The starting design is a 76-residue minibinder of three helices, which lays its third helix, with help from the first, against a BTB domain-containing protein from Bilateria. Every structure and effect we discuss is computed, and none has been confirmed by experiment.

Here is the target: HVRDSKKKGSKTIAAEDKDQRTVTVNPSHTGKAFKVMNELRSKRLLFDVVIVAEDVEIEAHRVILAACSPYFCAMFTGDMTESKAKKIEIKDVDGQTLSKLIDYIYTAEIEVTEENVQVLLPAASLLQLMDVRQNCCDFLQSQLHPTNCLGIRAFADLHTCTELLQQANAYAEQHFPEVMLGEEFLSLSLDQVCSLISSDKLTVSSEEKVFEAVISWINYEKESRLEHMAKLMEHVRLPLLPRDYLVQTVEEEALIKNNNTCKDFLIEAMKYHLLPLDQRQLIKNPRTKPRTPVSLPKVS

And here is the starting binder: MSEELREIVERLRKAGRRYSKRFGGIPEETAERATEEAIRRALRAMAGRYDPDELLRPLLLDLFFALRGVERAARR

Co-folded model of the target and the binder:
Amino acid sequence: HVRDSKKKGSKTIAAEDKDQRTVTVNPSHTGKAFKVMNELRSKRLLFDVVIVAEDVEIEAHRVILAACSPYFCAMFTGDMTESKAKKIEIKDVDGQTLSKLIDYIYTAEIEVTEENVQVLLPAASLLQLMDVRQNCCDFLQSQLHPTNCLGIRAFADLHTCTELLQQANAYAEQHFPEVMLGEEFLSLSLDQVCSLISSDKLTVSSEEKVFEAVISWINYEKESRLEHMAKLMEHVRLPLLPRDYLVQTVEEEALIKNNNTCKDFLIEAMKYHLLPLDQRQLIKNPRTKPRTPVSLPKVS
Amino acid sequence: MSEELREIVERLRKAGRRYSKRFGGIPEETAERATEEAIRRALRAMAGRYDPDELLRPLLLDLFFALRGVERAARR
């Protein structure tokens, strides 16, 4: 919490402490220092380490790298060979990305783009530059699109970006009718398809789309996926389909006809339609529960 | 190249054609060249260290952005 503590022409922020004396803070001090530190780097003055990735070599200052990056702090203050070496090689980062992150350390500025985000995020994670990592996640969230959201979800999962993963998954649920048409959906594993189509938040105009998605997924690699038909049908809410659709489309589907468990699900759905409405309401079955999609957020 | 990698490359090519149709305004030959360049770039980045099944969708994301960049450049 900032206290009012100074009568100078520039703003000074006092540190808050209970029952304490006022401390004067000059908020521009660190920014001015980092501008000079970056000038020293540009002029190749006072550097004491060379950071190497691929064929890129970057002269830098150990104390500045350590101050901004716990990765470098651990490296330079440890007892290992790297703590005393003049050149340090970073093997899991490309040279351009390393250069941008070193620039960020000195300038607090980083440009996140479609072209660099997938290499920038893991590199920032390696160097423990968590604000840059968050900037990458925020950028990807702003780029969500029905065609790319499963790709963003997979990237977030690969790099353990938990909030972005949840955001991309919610986006895929909200845009399912378009999402189900893409290679990204058709290449999902069985468990991933089941997780997506089982969701109460799935936004579809009718359960027909979910049935279509399952059929499409199976047919994409039919020989290897046919055995999974029954597990997928568990998550298609057949009782909520119109009677005409059940009889004219679902019953006539060869993938249903050739699978006894799928026929049991169809019988379940037909029995549901035969019950009076007051008896339907007593059924506690995941397949008879209407979905409760979340309203789409306003997108500019 | 392994059979698994060939399959992934073919899936990326298929996705590239789908993305270019969705964006529109990209000549087919230009879209094919951009797709092949994105694939080569991805394969070099993965060299010697990858699980093909875990990497397909991140590679599709990279391809999507590459083709959107080409479409935006073509509209200027």
């Amino acid at each position: 919490h900032v206290r009012d503590s100074k009568k100078k022409g520039s703003k000074t922020i006092a540190a808050e402490d209970k029952d304490q004396r006022t401390v004067t803070v000059n908020p521009s001090h660190t920014g001015k220092a980092f501008k000079v530190m970056n000038e020293l780097r540009s002029k190749r003055l006072l550097f004491d380490v060379v950071i190497v990735a691929e064929d890129v070599e970057i002269e830098a200052h150990r104390v500045i790298l350590a101050a901004c990056s716990p990765y470098f702090c651990a490296m330079f203050t440890g007892d290992m060979t790297e703590s005393k070496a003049k050149k340090i090689e970073i093997k899991d980062v490309d040279g351009q990305t390393l250069s941008k992150l070193i620039d960020y350390i000195y300038t607090a500025e980083i440009e996140v783009t479609e072209e660099n985000v997938q290499v920038l995020l893991p590199a920032a994670s390696l160097l423990q530059l968590m604000d840059v990592r968050q900037n990458c996640c925020d950028f990807l969230q702003s780029q969500l699109h029905p065609t790319n959201c499963l790709g963003i979800r997979a990237f977030a999962d690969l790099h353990t970006c938990t909030e972005l993963l949840q955001q991309a998954n919610a986006y895929a649920e909200q845009h399912f009718p378009e999402v189900m048409l893409g290679e990204e959906f058709l290449s999902l594993s069985l468990d991933q398809v089941c997780s997506l189509i089982s969701s109460d938040k799935l936004t579809v105009s009718s359960e027909e789309k979910v049935f279509e998605a399952v059929i499409s997924w199976i047919n994409y690699e039919k020989e290897s996926r046919l055995e999974h038909m029954a597990k997928l049908m568990e998550h298609v809410r057949l009782p909520l389909l119109p009677r005409d659709y059940l009889v004219q489309t679902v019953e006539e589907e060869a993938l249903i006809k050739n699978n006894n468990t799928c026929k049991d699900f169809l019988i379940e759905a037909m029995k549901y339609h035969l019950l009076p409405l007051d008896q339907r309401q007593l059924i506690k079955n995941p397949r008879t529960k209407p979905r409760t999609p979340v309203s789409l957020p306003k997108v500019s | 190249m392994s059979e698994e990698l060939r399959e992934i490359v073919e899936r990326l090519r298929k996705a590239g054609r789908r993305y270019s149709k969705r964006f529109g305004g990209i000549p087919e030959e230009t879209a094919e060249r951009a797709t092949e360049e994105a694939i080569r770039r991805a394969l070099r980045a993965m060299a010697g260290r990858y699980d093909p099944d875990e990497l397909l969708r991140p590679l599709l994301l990279d391809l999507f952005f590459a083709l959107r960049g080409v479409e935006r450049a073509a509209r200027r």

On the third helix, binder L61 rests against target Q118, N148, G151 and I152, while binder R68 and R72 form salt bridges with target E114. From the first helix, binder Y19 hydrogen-bonds to target E184. We compare each variant with the reference, meaning the best design so far. Substitutions are always in the binder, and target residues are identified as such.

We begin with L56Y and G69R, which together are expected to enhance affinity. Position 56 stays marginal, but where glycine had no stable contact, R69 forms salt bridges with target E114 and E115. The binder shifts, losing the Y19 hydrogen bond and both a repulsion and a salt bridge at target E221. Charge pairing plausibly helps, though neither substitution is isolated. We keep both.

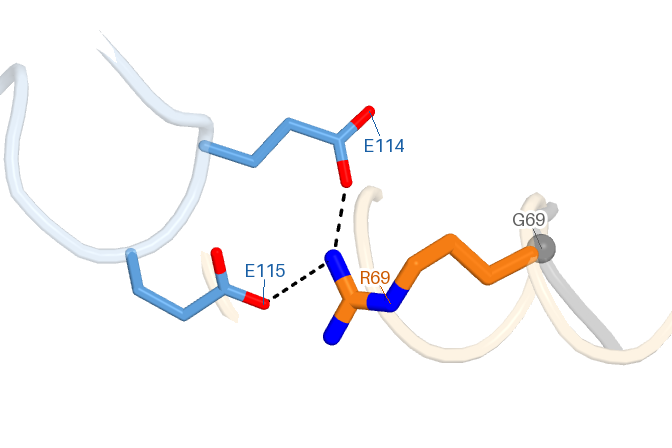
G69R beside target E114 and E115, with the old side chain gray, the new one orange and target residues blue. Throughout, dashed lines are the polar contacts of just the one model drawn; the text counts only contacts that most of the models share.

Next comes M46F, on the second helix, and the modelled interface improves. Methionine had no lasting partner, whereas phenylalanine lies against target T147 and G182. A rigid ring may cover these small residues better than a flexible chain. F46 joins the reference.

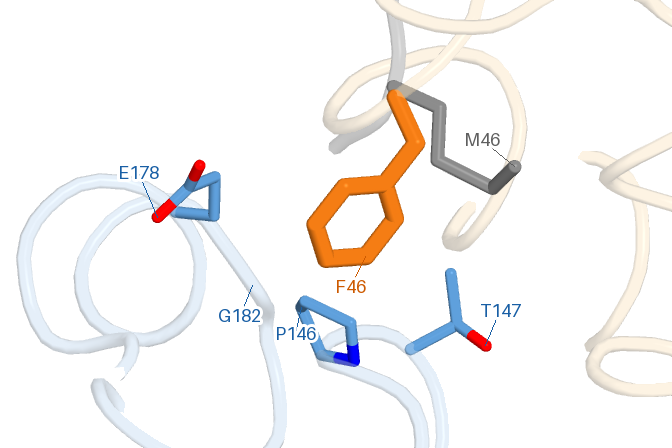
M46F with target P146, T147, E178 and G182.

Y50F with L59E is predicted to bind far worse. Loop residue 50 loses target H145, residue 59 loses target T147, and the binder moves. Removing the tyrosine hydroxyl or putting a charge at a packing position could each be responsible.

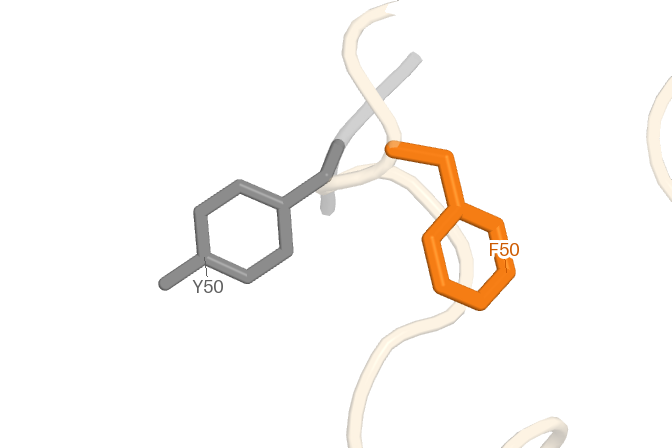
Y50F, with no target residue near enough to draw.

R18N and L61F are predicted to be deleterious. Asparagine gives up the salt bridge to target E115. The ring at 61 still meets target L140 and I152, but trades target E114 and Q143 for Q118 and G151, so it may fit less well than leucine. Our reference stands.

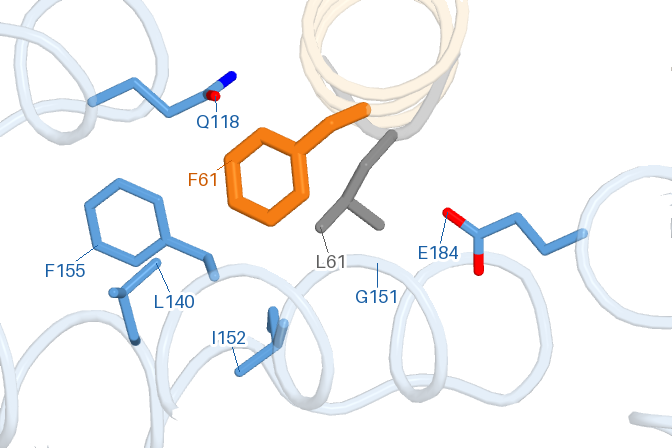
L61F among target Q118, L140, G151, I152, F155 and E184.

With R18A and R41L, expected affinity hardly changes, and we keep neither. The salt bridge to target E115 goes again, as does packing between R41 and target E183. Apparently neither contact is essential, which casts suspicion on L61F in the previous variant.

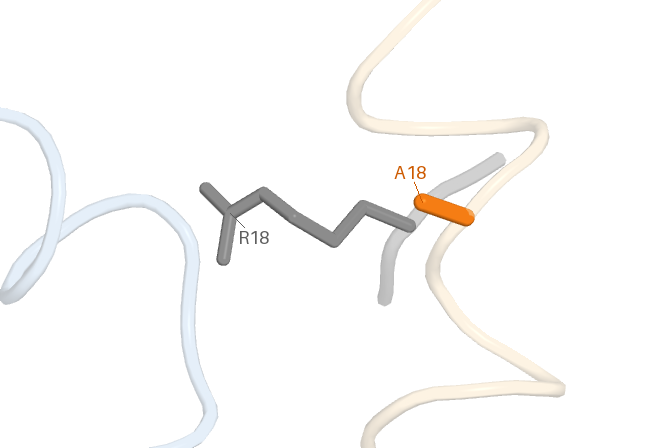
R18A, with no target residue in drawing range.

R18K plus R68N is predicted to be neutral. Lysine only grazes target E115, while N68 stays against target Q118 and adds a hydrogen bond to it. R41 also gains a salt bridge with target E183. Gains and losses may cancel, and the reference is unchanged.

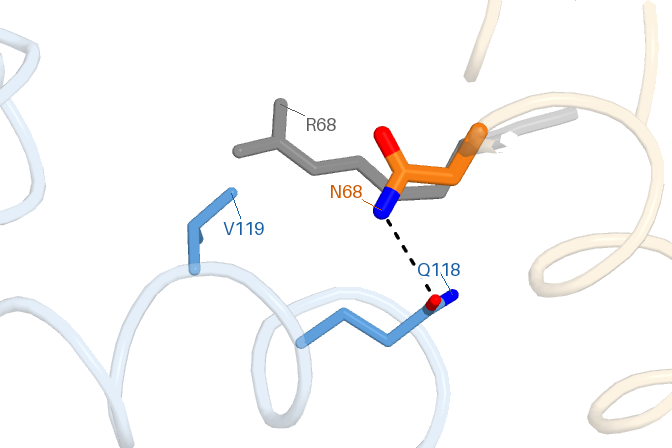
R68N beside target Q118 and V119.

Now take Y19R and F46K, a pair expected to reduce affinity. Lysine leaves the patch at target T147 and G182 for target Q118, and the binder repositions. R19 hydrogen-bonds to target T147, and other polar contacts appear, but they seem not to compensate for the lost aromatic packing.

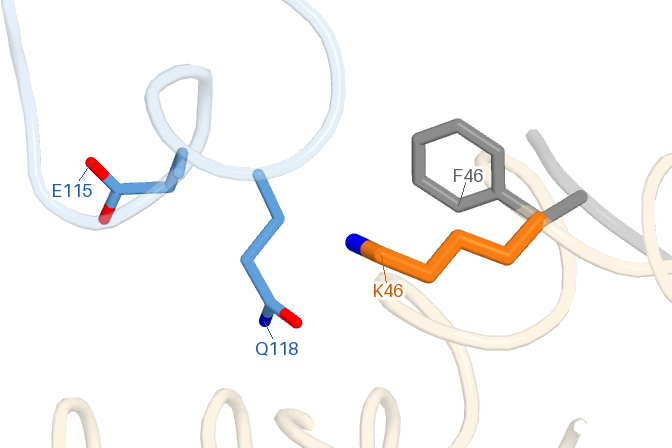
F46K with target E115 and Q118.

G48P with L60V is predicted to be beneficial. Position 48 has no stable target contact either way, and valine meets target E114 as leucine did. Elsewhere, R41 gains a salt bridge with target E183 and Y50 a hydrogen bond to target E178, suggesting an indirect effect on how the second helix and loop sit. We carry both forward.

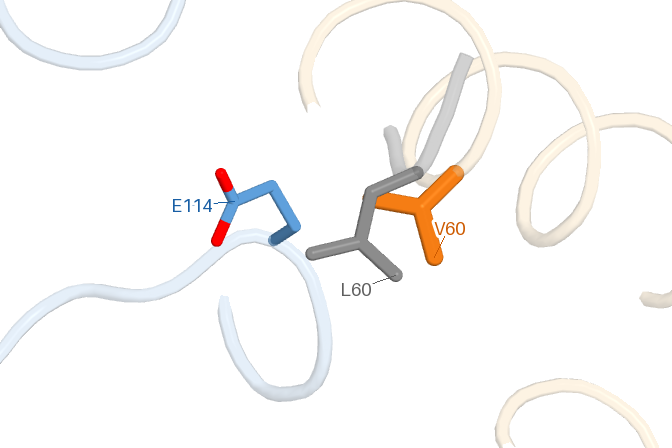
L60V next to target E114.

For L55Q and R68S, the modelled interface deteriorates sharply, and the binder cannot be placed reliably. L55 only brushed target T147, while R68 leaned on target Q118. Serine may be too short to replace that contact, or glutamine may disturb the binder's own packing.

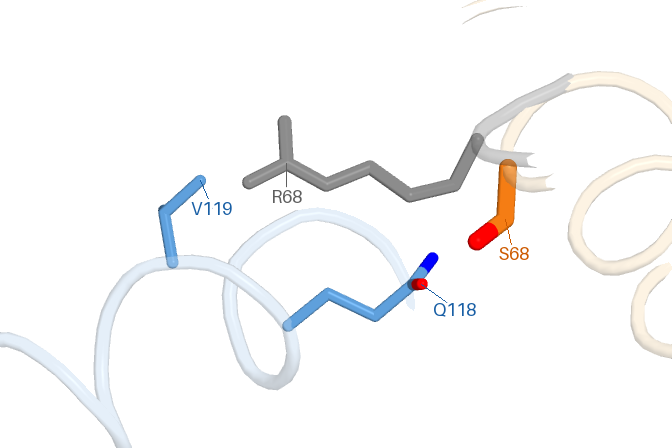
R68S, overlaid on the reference pose, with target Q118 and V119.

F23Y alone leaves predicted affinity about the same and is set aside. Either ring rests against target V119, so the hydroxyl seems to add little.

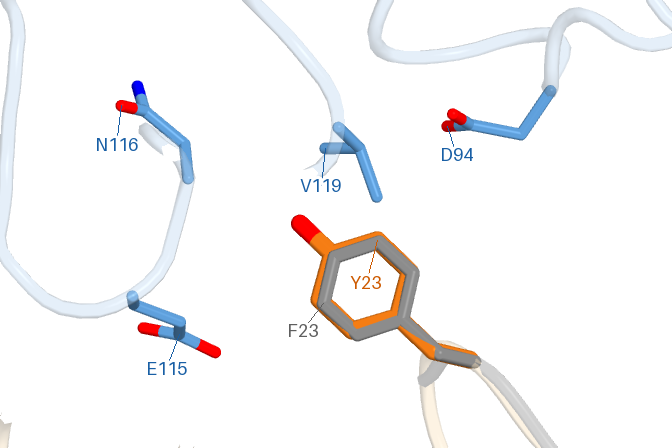
F23Y with target D94, E115, N116 and V119.

R22K and Y50R are predicted to be strongly deleterious, leaving no trustworthy binding geometry. In the reference, R22 hydrogen-bonds to target Q96, and Y50 sets its ring against target H145 while hydrogen-bonding to target E178. Both variants replacing Y50 have fared badly, which suggests it matters, though each carries another substitution.

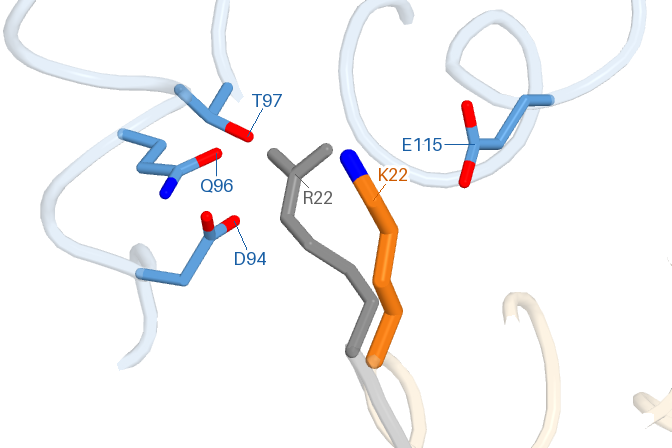
R22K, overlaid on the reference pose, with target D94, Q96, T97 and E115.

Combining R18Y with F64L is expected to reduce affinity greatly. Position 18 loses its faint touch on target E115. L64 retains target E115 but loses the packing on target E114 and the backbone hydrogen bond to target Q118, possibly loosening the third helix.

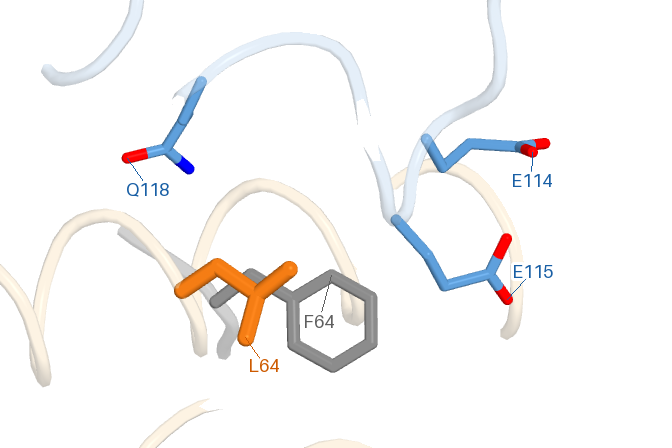
F64L beside target E114, E115 and Q118.

Pair F64L with V60L, and the variant is predicted to bind better. The restored L60 lies against target E114, L64 keeps the backbone hydrogen bond to target Q118, and R22 gains one to target T97, although Y19 leaves target E115. Leucine at 64 thus seems to depend on context: the longer neighbor at 60, the absence of Y18, or both. This becomes our reference.

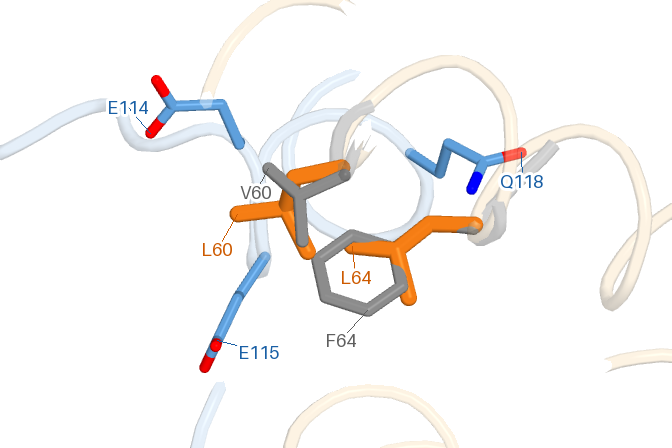
F64L and V60L with target E114, E115 and Q118.

With L64V and R72E, the modelled interface deteriorates severely. Valine preserves the contacts at 64, but E72 no longer reaches target L158, and R22 loses target T97. An added negative charge may suit this acidic surface poorly, and valine is also less favorable in a helix.

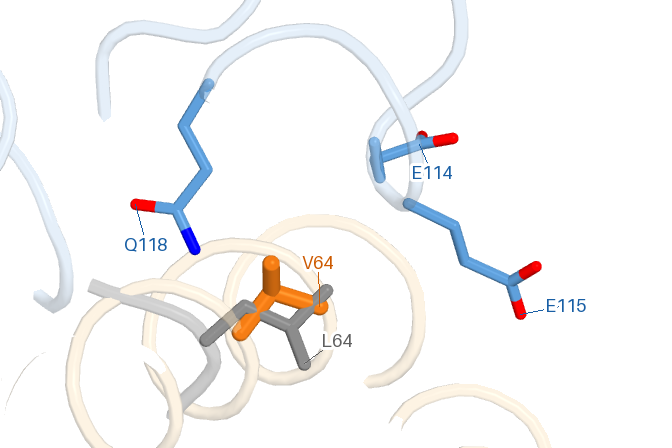
L64V near target E114, E115 and Q118.

F23Y returns alongside D62T, and the pair is expected to enhance affinity. Either ring at 23 contacts target D94 and V119. D62 sat against target N148, near the like charge of target E184; threonine removes that repulsion and hydrogen-bonds to the backbone of target T147. Meanwhile, Y19 regains target E115 and R22 loses target T97. Since F23Y was neutral in an earlier background, D62T is the likelier cause. Both stay.

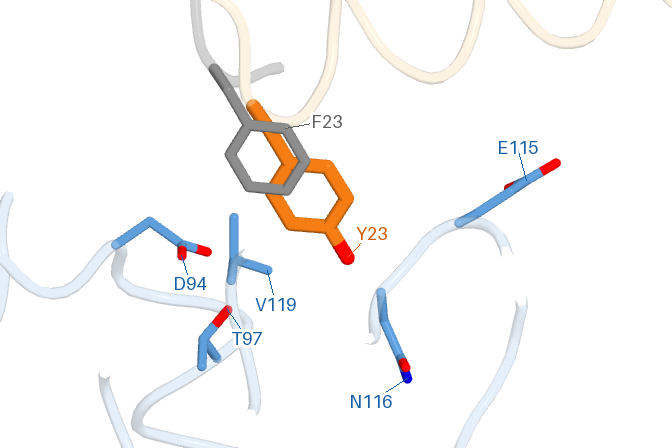
F23Y among target D94, T97, E115, N116 and V119.

E7R with D53S is predicted to be neutral. Neither position engages the target before or after, which probably explains why their charges matter so little. We retain the reference.

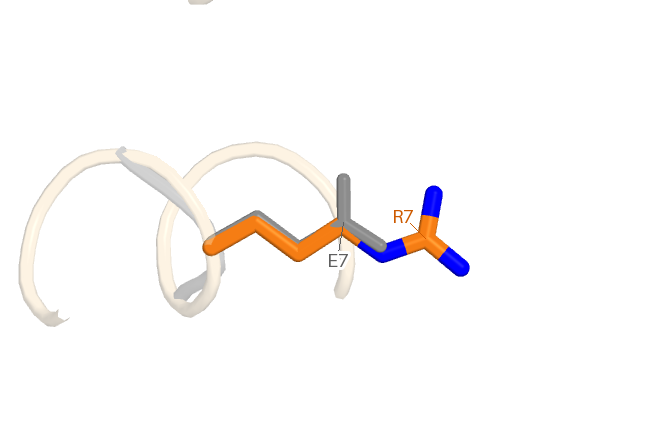
E7R, with no target residue close enough to show.

S20V and A42G make no appreciable difference to the modelled interface and are not adopted. Old and new side chains alike lack stable target contacts.

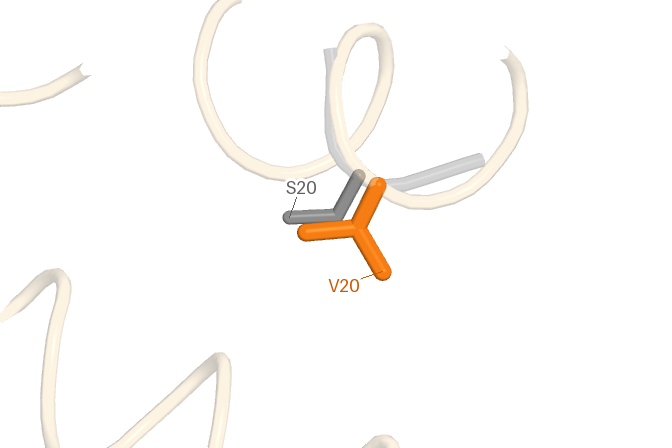
S20V, with no target residue within drawing distance.

The best design overall therefore carries F23Y, M46F, G48P, L56Y, D62T, F64L and G69R. It is predicted to bind far better than the start, with a confidently modelled interface.

Its sequence is: MSEELREIVERLRKAGRRYSKRYGGIPEETAERATEEAIRRALRAFAPRYDPDELYRPLLLTLLFALRRVERAARR

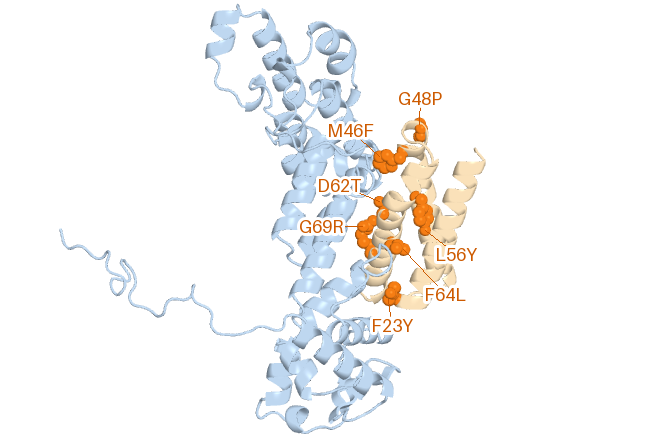
The final complex, with the target pale blue, the binder pale orange and side chains that differ from the start as orange spheres.

So what does this target want? The predictions favor a hydrophobic face on the third helix: L59 against target T147, L61 against target L140 and Q143, F65 against target I152 and F155, and leucines together at 60 and 64 beside target E114 and E115. At 62, they appear to prefer a neutral hydrogen-bonding side chain to an acid.

Around that face, they favor aromatic rings: phenylalanine at 46 over target T147 and G182, tyrosine at 50 by target H145 and E178, and either ring at 23 against target V119. Arginines line the rim, with R22 reaching target Q96, R68 target Q118 and R72 target L158. R18, R41 and R57 pair with target glutamates, though the first two seem dispensable, and the early salt bridges of R69 do not persist.

Finally, the predictions argue against acids at 59 and 72, lysine at 46, a larger ring at 61, replacing Y50, and combining Q55 with S68 or Y18 with L64. Each warning comes from paired substitutions, so the blame on any single position remains an inference.